Target: MOSC domain-containing protein from Eubacteriales

Target sequence: MWIVQGISKKKDDVWKNHQEIFLQTSKDENISLITSKGYDSLTQDIIKGFCHFKFKANFVIKGIDLEKITINTLLTIGDAVIKITEIEKKCHQQCPAFTKNHSCTLGQQIFFGKVVQEGLVKKGAKVNI

Starting antibody Fv, with VH and VL each numbered sequentially: VH: DVQLQESGPSLVKPSQTLSLTCSVTGDSIQSNNVSWIRKFPGNRLEYMGYVGASGLAKYNPSLKSRISITRDTSKNQYYLDLNSVTTEDTATYYCANGILFYWGQGTLVTVSA VL: DIVLTQSPATLSVTPGNSVSLSCRASQSIDDFLHWYQQKSHESPRLLIKFANILDSGIPSRFSGSGSGTDFTLSINSVETEDFGMYFCQQLFGYNRTFGGGTKLEIK

In silico complex, binder last:
Amino acid sequence: MWIVQGISKKKDDVWKNHQEIFLQTSKDENISLITSKGYDSLTQDIIKGFCHFKFKANFVIKGIDLEKITINTLLTIGDAVIKITEIEKKCHQQCPAFTKNHSCTLGQQIFFGKVVQEGLVKKGAKVNI
Amino acid sequence: DVQLQESGPSLVKPSQTLSLTCSVTGDSIQSNNVSWIRKFPGNRLEYMGYVGASGLAKYNPSLKSRISITRDTSKNQYYLDLNSVTTEDTATYYCANGILFYWGQGTLVTVSA
Amino acid sequence: DIVLTQSPATLSVTPGNSVSLSCRASQSIDDFLHWYQQKSHESPRLLIKFANILDSGIPSRFSGSGSGTDFTLSINSVETEDFGMYFCQQLFGYNRTFGGGTKLEIK
């Protein structure tokens, strides 16, 4: 089952962790999501690129099957619904993680959406398509 | 798919409270938010508000003083109460999921002395 | 409130011909617009979601276009089963609103 493992939001130019947030359609136009695997990669990869230092996720989702996620997928997350607008974050061509002996797969764990139904989302909430 | 069905009285007297129930069954591809919508004679549709699984409700501002939308998640039932009705509240009342993809069959409520 | 203005109010068409129905929003609503069909004594049937995404099971002769303030529902080669009311509905905010509808009738 897919579950919200972590919630973060930028407030006053600082990213803070939350136990819950209320998503709003007109204000939450670019929601970032990452799998648990991708989240672990942010801190644990030996070779780090720009995404490792710059990317911040609004939601960390445990157990998600990325093969079921495409553009325009409607993702139910708690009481909110997010329409997926981008799958697989495209990294900068000069990203340090792209070396001759290393391929970075972090971007494959990242996806974005916009809120199409407002609602409360708590850590531990179910996620469905 | 989600199935929704409205139930309640078909006739309510002016000044009374209109009370309707929405029973929800089906899969989990949509959130547990339920909305109420009504269609007046003459085919005008009006969104009334919603309630989420959290119990948070928001209402059409034009109805805010006299509307209540609540839920009982153990029964998968959602309730509409509209206070102080007049003949202008005569309409077909629908419940729907939060993004209005799935609608109930509707129930006509007539407000008449 | 976000006002949706549908035109024309009534559209008469001979089966086999194509039509376009208009919905205009009083402010930009991006692609947050649905189209519904409603026949007499039935609940609304979702046709198009988010301006241009055809709902599952809806015939391909239906299509939607537009974003921002101007939206169009197109029906190519209208069939007799297509006659009825058509409504647009915005979901840009929590307080959804509907257009006044277009009645599609046989010429």

All structures here are computed, and each gain, loss or tie in binding is a prediction rather than a measurement.

## Step 1: CDR-H1 and CDR-L1

What does VH S31G + VL F32I do to the starting design?

Prediction: The pair is predicted to be neutral, so the starting design remains the template. VH S31 hydrogen-bonds to target Q117, whereas glycine uses its backbone to bond to target T76. VL F32 lies against target K114 and V116, while isoleucine only grazes V115. VH I99 gains contact with target V81, but packing around Q117 and E118 thins. The gains may offset the losses.

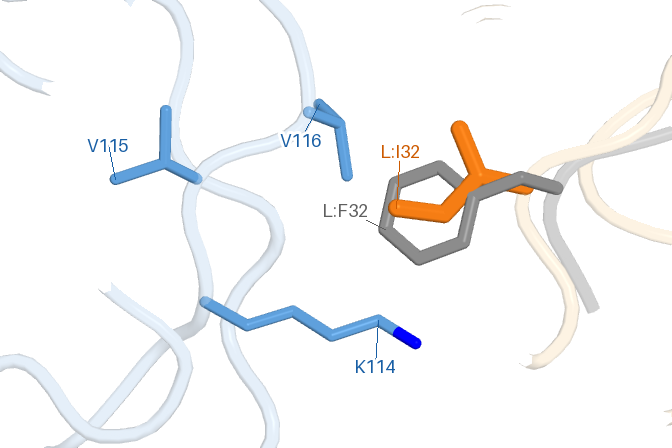
VL F32I beside target K114, V115 and V116, with the old side chain gray, the new one orange and target residues blue. Only one of the repeated predictions is pictured each time, with dashes for its possible hydrogen bonds; some don't hold up in repeat predictions, and the text doesn't count them.

## Step 2: Across the VH loops

How does VH S28K + S54D + G98K fare?

Prediction: A large predicted loss, with no reliable bound structure, and the swaps are dropped. In the template, VH S54 hydrogen-bonds to target D79, so aspartate would bring two negative charges together. VH G98 sits at the edge of target Q117 and may lack room for lysine. Either seems a likelier cause than the swap at VH S28, which has no lasting target contact.

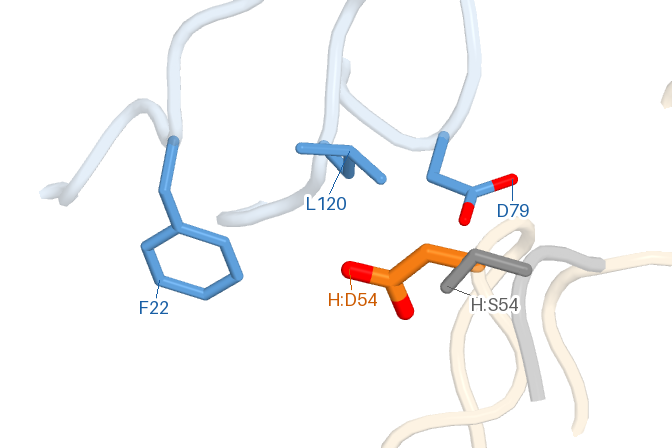
VH S54D laid onto the template's pose, with target F22, D79 and L120.

## Step 3: CDR-L3

What follows from VL F92Q + Y94H?

Prediction: Modelled binding stays about level, and the template is unchanged. Glutamine gives up the contact of VL F92 with target S26, while the backbone hydrogen bond to target T25 shifts to VL G93. Histidine rests against target E118 as tyrosine did and adds a hydrogen bond, but VH K58 loses its salt bridge there. The glutamate appears to trade one partner for another.

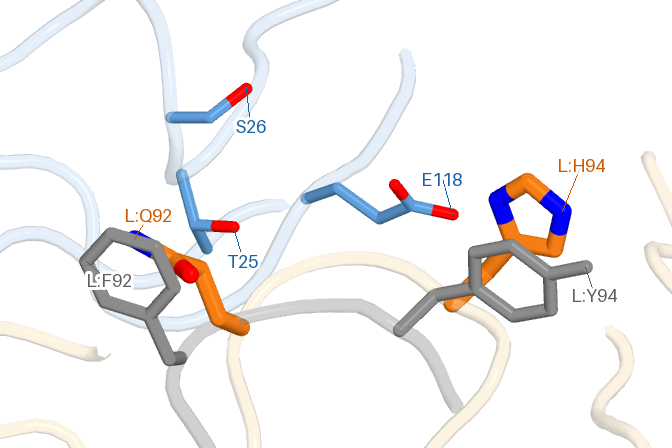
VL F92Q + Y94H with target T25, S26 and E118.

## Step 4: CDR-H2 and CDR-L2

What is the effect of VH K58R + VL I53L?

Prediction: These swaps are predicted to strengthen binding, and both enter the template. Arginine at VH 58 keeps lysine's packing and salt bridge with target E118. Leucine at VL 53 meets target N72, as isoleucine did. Arginine's broad guanidinium group may suit the carboxylate better, but the unchanged contacts do not explain the gain or show which swap supplies it.

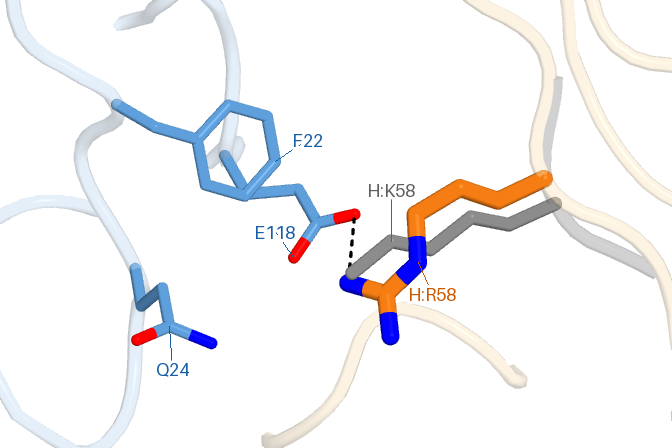
VH K58R with target F22, Q24 and E118.

## Step 5: CDR-H1 and CDR-L2

What happens with VH N32V + VL F50I?

Prediction: The modelled interaction gets much weaker and the binder's placement becomes uncertain, so neither swap is kept. VH N32 hydrogen-bonds to the backbone of target G78, which a valine side chain cannot do. VL F50 spreads its ring over target L74, K83 and V116, a surface isoleucine may be too small to cover. Either loss could contribute.

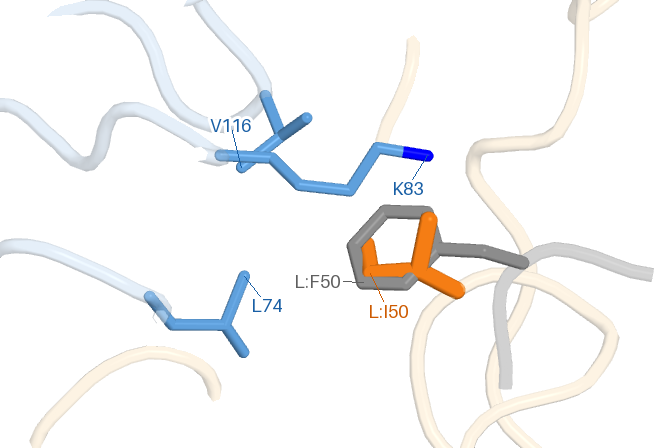
VL F50I with target L74, K83 and V116.

## Step 6: CDR-H2, CDR-H3 and CDR-L3

Where does VH A57T + G98N + VL F92Y lead?

Prediction: The combination is predicted to be deleterious and is set aside. VH 57 makes no sustained target contact with either residue. VH N98 gains packing and a hydrogen bond at target Q117, which glycine only skimmed. VL Y92 keeps the backbone bond to target T25 but loses S26, and VL Y94 leaves target E118. The losses in CDR-L3 may outweigh the new bond.

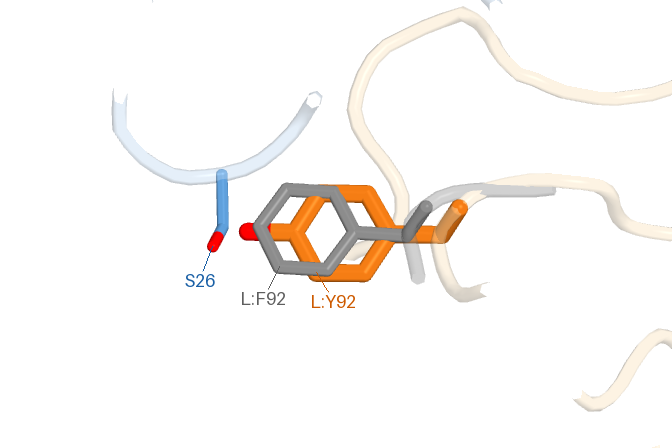
VL F92Y with target S26.

## Step 7: The same loops

What comes of VH G52A + I99L + VL F92Y?

Prediction: A predicted gain, and all three swaps join the template. The methyl group of VH A52 turns a marginal contact with target D79 into packing. At VH 99, leucine retains the backbone bond to target Q117 and moves its side-chain contact from Q117 to V81 and V116, plausibly better partners for a nonpolar group. VL Y92 holds both target T25 and S26, as phenylalanine did. Since F92Y also appeared in step 6, its companions seem to make the difference.

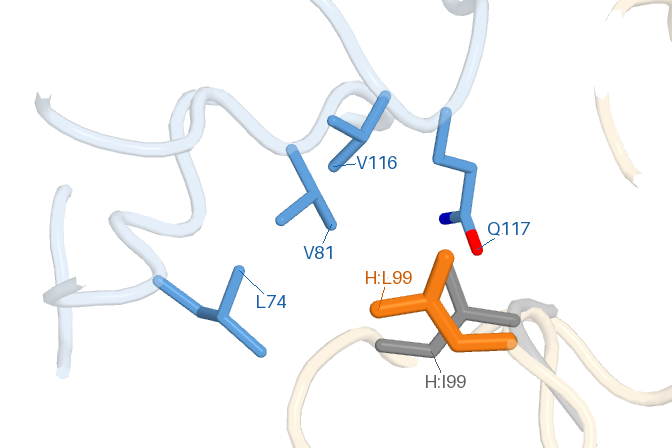
VH I99L with target L74, V81, V116 and Q117.

## Step 8: Along CDR-L3

How does VL L91Q + Y92I + Y94W compare with the template?

Prediction: Binding is predicted to change little, and the template stands. VL Q91 hydrogen-bonds to the backbone of target V116, which leucine only brushed. VL I92 keeps the backbone bond to target T25 but loses S26, and VL W94 takes over tyrosine's contact with target E118. VH S31 lets go of target Q117, and VL F32 of T25. Together with step 3, this suggests that CDR-L3 accepts varied side chains.

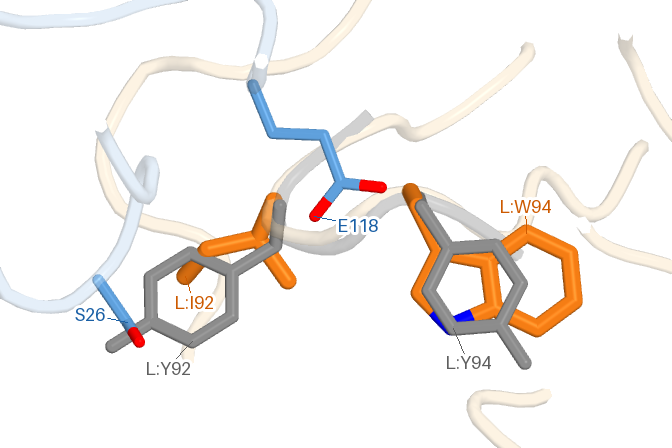
VL Y92I + Y94W with target S26 and E118.

## Step 9: CDR-H1 and CDR-L1

What does VH N33S + VL F32N change?

Prediction: The pair is predicted to weaken binding and is not kept. At VH 33, serine replaces asparagine's packing against target Q117 with a hydrogen bond. The VL F32 ring covers target T25, K114 and V116, whereas asparagine hardly reaches the latter two. Isoleucine also gave up packing here in the neutral step 1, so asparagine's polarity or the accompanying VH swap may account for the difference.

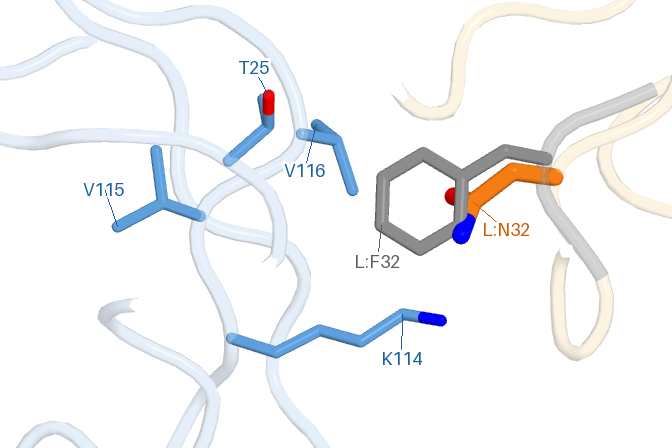
VL F32N with target T25, K114, V115 and V116.

## Step 10: CDR-H1, CDR-H3 and CDR-L3

What is the result of VH S31D + L99V + VL G93F?

Prediction: The modelled interaction gets weaker, so the template stays. VH D31 preserves serine's hydrogen bond to target Q117, and VL 93 remains on the fringe of target T25 despite its new ring. The shorter VH V99 touches target V116 and Q117 but loses V81 and the backbone bond to Q117. That is the clearest candidate for the loss, though no variant isolates it.

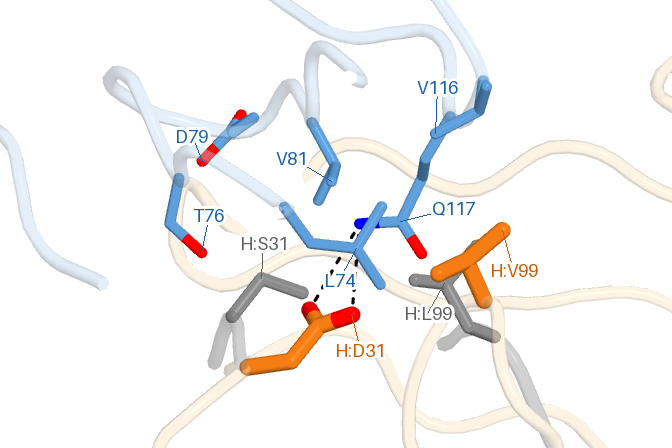
VH L99V + S31D with target L74, T76, D79, V81, V116 and Q117.

## Step 11: CDR-H2, CDR-H3 and CDR-L3

How does VH Y50L + L99W + VL Y92F turn out?

Prediction: Predicted binding falls sharply, no dependable complex emerges, and the swaps are discarded. VH Y50 lies against target E118 and hydrogen-bonds to it, a bond leucine cannot supply. Tryptophan may be too bulky for the place VH L99 occupies beside target V81 and V116. VL Y92F restores a residue that already fitted target T25 and S26, making it the least likely cause.

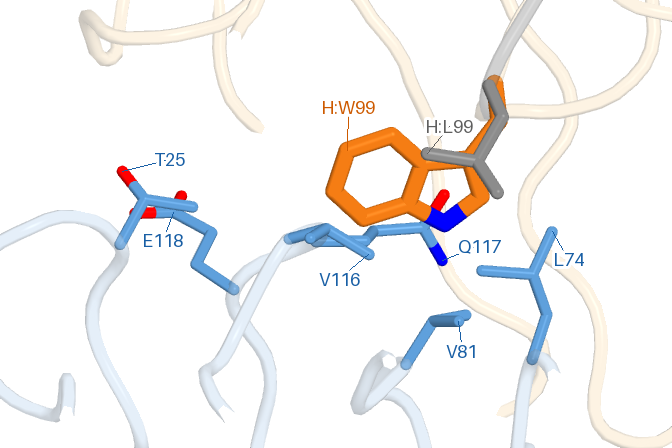
VH L99W laid onto the template's pose, with target T25, L74, V81, V116, Q117 and E118.

## Step 12: CDR-H1 and CDR-L3

What does VH I29A + VL L91G + G93S do?

Prediction: This set is predicted to be beneficial and becomes part of the template. VH I29 had no persistent target contact, but alanine touches target N128 and bonds to T76 through its backbone. VH N32 gains packing with target T76 and hydrogen bonds to the G78 and D79 backbone, while VH S31 releases target Q117. VL 91 stays marginal to target T25 and V116, and VL 93 to T25. The smaller VH 29 may let CDR-H1 settle closer, although the VL swaps could also contribute.

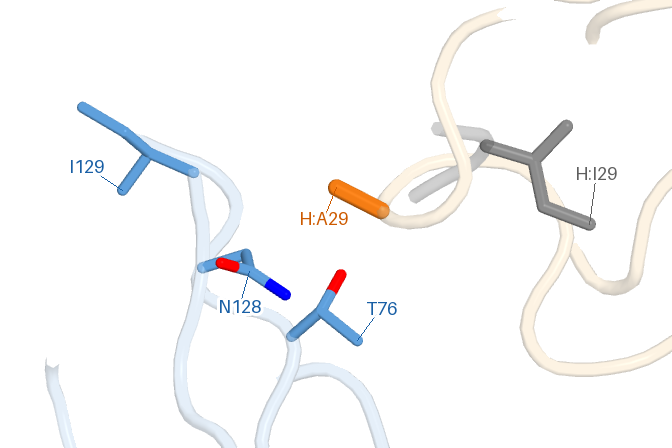
VH I29A with target T76, N128 and I129, the old binder laid onto the new pose.

## Step 13: CDR-H3 and CDR-L2

What follows from VH L99H + F101E + VL F50Y?

Prediction: The swaps are predicted to be strongly deleterious, leaving the binding mode unresolved, and none is retained. In the template, VH L99, VH F101 and VL F50 together cover target L74, V81 and V116. Each swap adds polarity there: an imidazole, a carboxylate and a hydroxyl. Burying such groups without polar partners is probably costly.

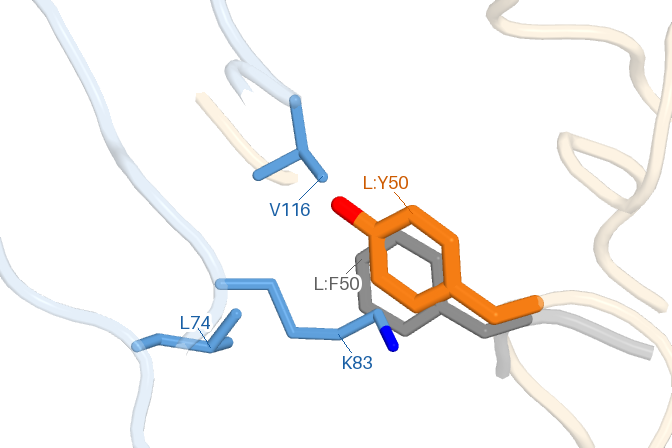
VL F50Y laid onto the template's pose, with target L74, K83 and V116.

## Step 14: CDR-H1 and CDR-H2

What is the effect of VH N32S + Y50K?

Prediction: A predicted loss, and the template is retained. VH K50 replaces tyrosine's contacts at target E118 with a salt bridge and a bond to its backbone. Serine at VH 32 loses asparagine's links to target T76, G78, D79 and Q117, and VH A29 detaches from target T76 and N128. VH N33 picks up the target D79 backbone, and VH L56 moves from target F22 to L120. The new contacts apparently cannot make up for the loosened CDR-H1.

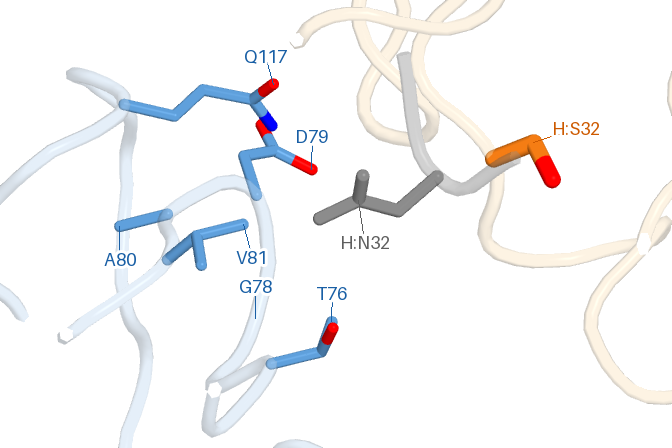
VH N32S with target T76, G78, D79, A80, V81 and Q117.

## Step 15: CDR-H2, CDR-H3 and CDR-L3

How does VH S54N + G98N + VL G91S fare?

Prediction: The set is predicted to weaken binding and is dropped. VH N54 loses serine's hydrogen bonds to target D79 and only skims D79 and L120. VH N98 and L99 gain packing against target Q117, VH N33 bonds to the target D79 backbone, and VL 91 stays peripheral. Meanwhile VH A29 loses its bond to target T76, and VH N32 its hold on T76 and G78. As in step 6, added contact with Q117 does not seem to offset losses elsewhere.

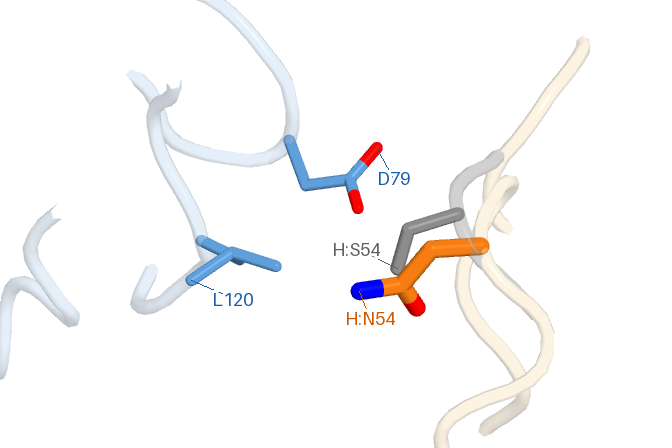
VH S54N with target D79 and L120.

## Step 16: CDR-H3 and CDR-L2

What comes of VH F101Y + VL F50L?

Prediction: Modelled binding weakens, so neither swap is adopted. VH Y101 still meets target L74, as phenylalanine did. Leucine at VL 50 keeps target K83 and V116 but no longer reaches L74. VH L99 gains target Q117, while VH A29 and N32 again lose contacts around target T76 and G78. Poorer coverage of L74 and a shifted CDR-H1 may both contribute.

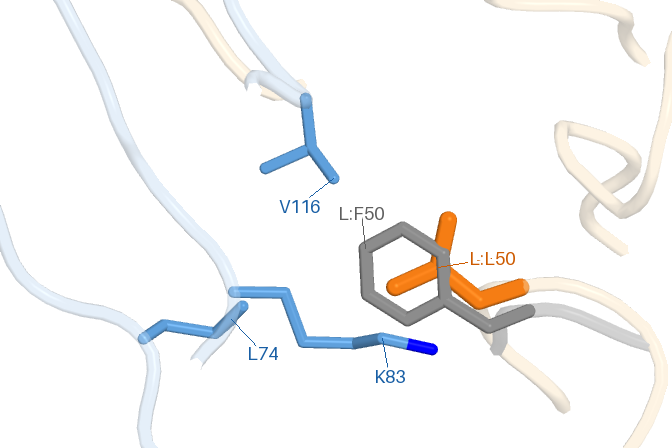
VL F50L with target L74, K83 and V116.

## The final design

The best design is the template from step 12, carrying VH I29A + G52A + K58R + I99L and VL I53L + L91G + F92Y + G93S. It is predicted to bind far more strongly than the start, with a confidently modelled interface.

Final sequence: VH: DVQLQESGPSLVKPSQTLSLTCSVTGDSAQSNNVSWIRKFPGNRLEYMGYVAASGLARYNPSLKSRISITRDTSKNQYYLDLNSVTTEDTATYYCANGLLFYWGQGTLVTVSA VL: DIVLTQSPATLSVTPGNSVSLSCRASQSIDDFLHWYQQKSHESPRLLIKFANLLDSGIPSRFSGSGSGTDFTLSINSVETEDFGMYFCQQGYSYNRTFGGGTKLEIK

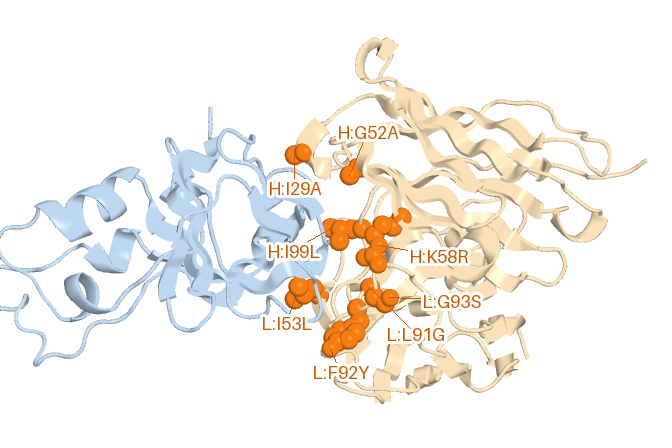
The whole final complex, with the target pale blue, the binder pale orange and side chains that differ from the start as orange spheres.

## What this target wants

Because the swaps came in groups, preferences at single positions are inferences. The predictions favor nonpolar cover for the strand residues L74, V81 and V116 of the target, supplied by leucine at VH 99 and phenylalanine at VH 101 and VL 50. VL F32 extends that cover toward target K114 and T25.

Around this patch, they favor matched polar partners. Target E118 takes a hydrogen bond from VH Y50 and a salt bridge from VH R58, while target K83 and K114 pair with VL D31. Target Q117 bonds to VH N32 and the VH 99 backbone. Along target T76, G78 and D79, the favored residues are compact: alanine at VH 29 and 52, asparagine at VH 32 and serine at VH 54. CDR-L3 is more permissive, with a backbone bond to target T25 persisting through several swaps.

The predictions argue against a negative charge facing target D79, polar groups over the nonpolar patch, a much larger or shorter residue at VH 99, and replacing VH G98 or VL F50. They also discourage gaining a contact at target Q117 or E118 at the cost of the CDR-H1 network.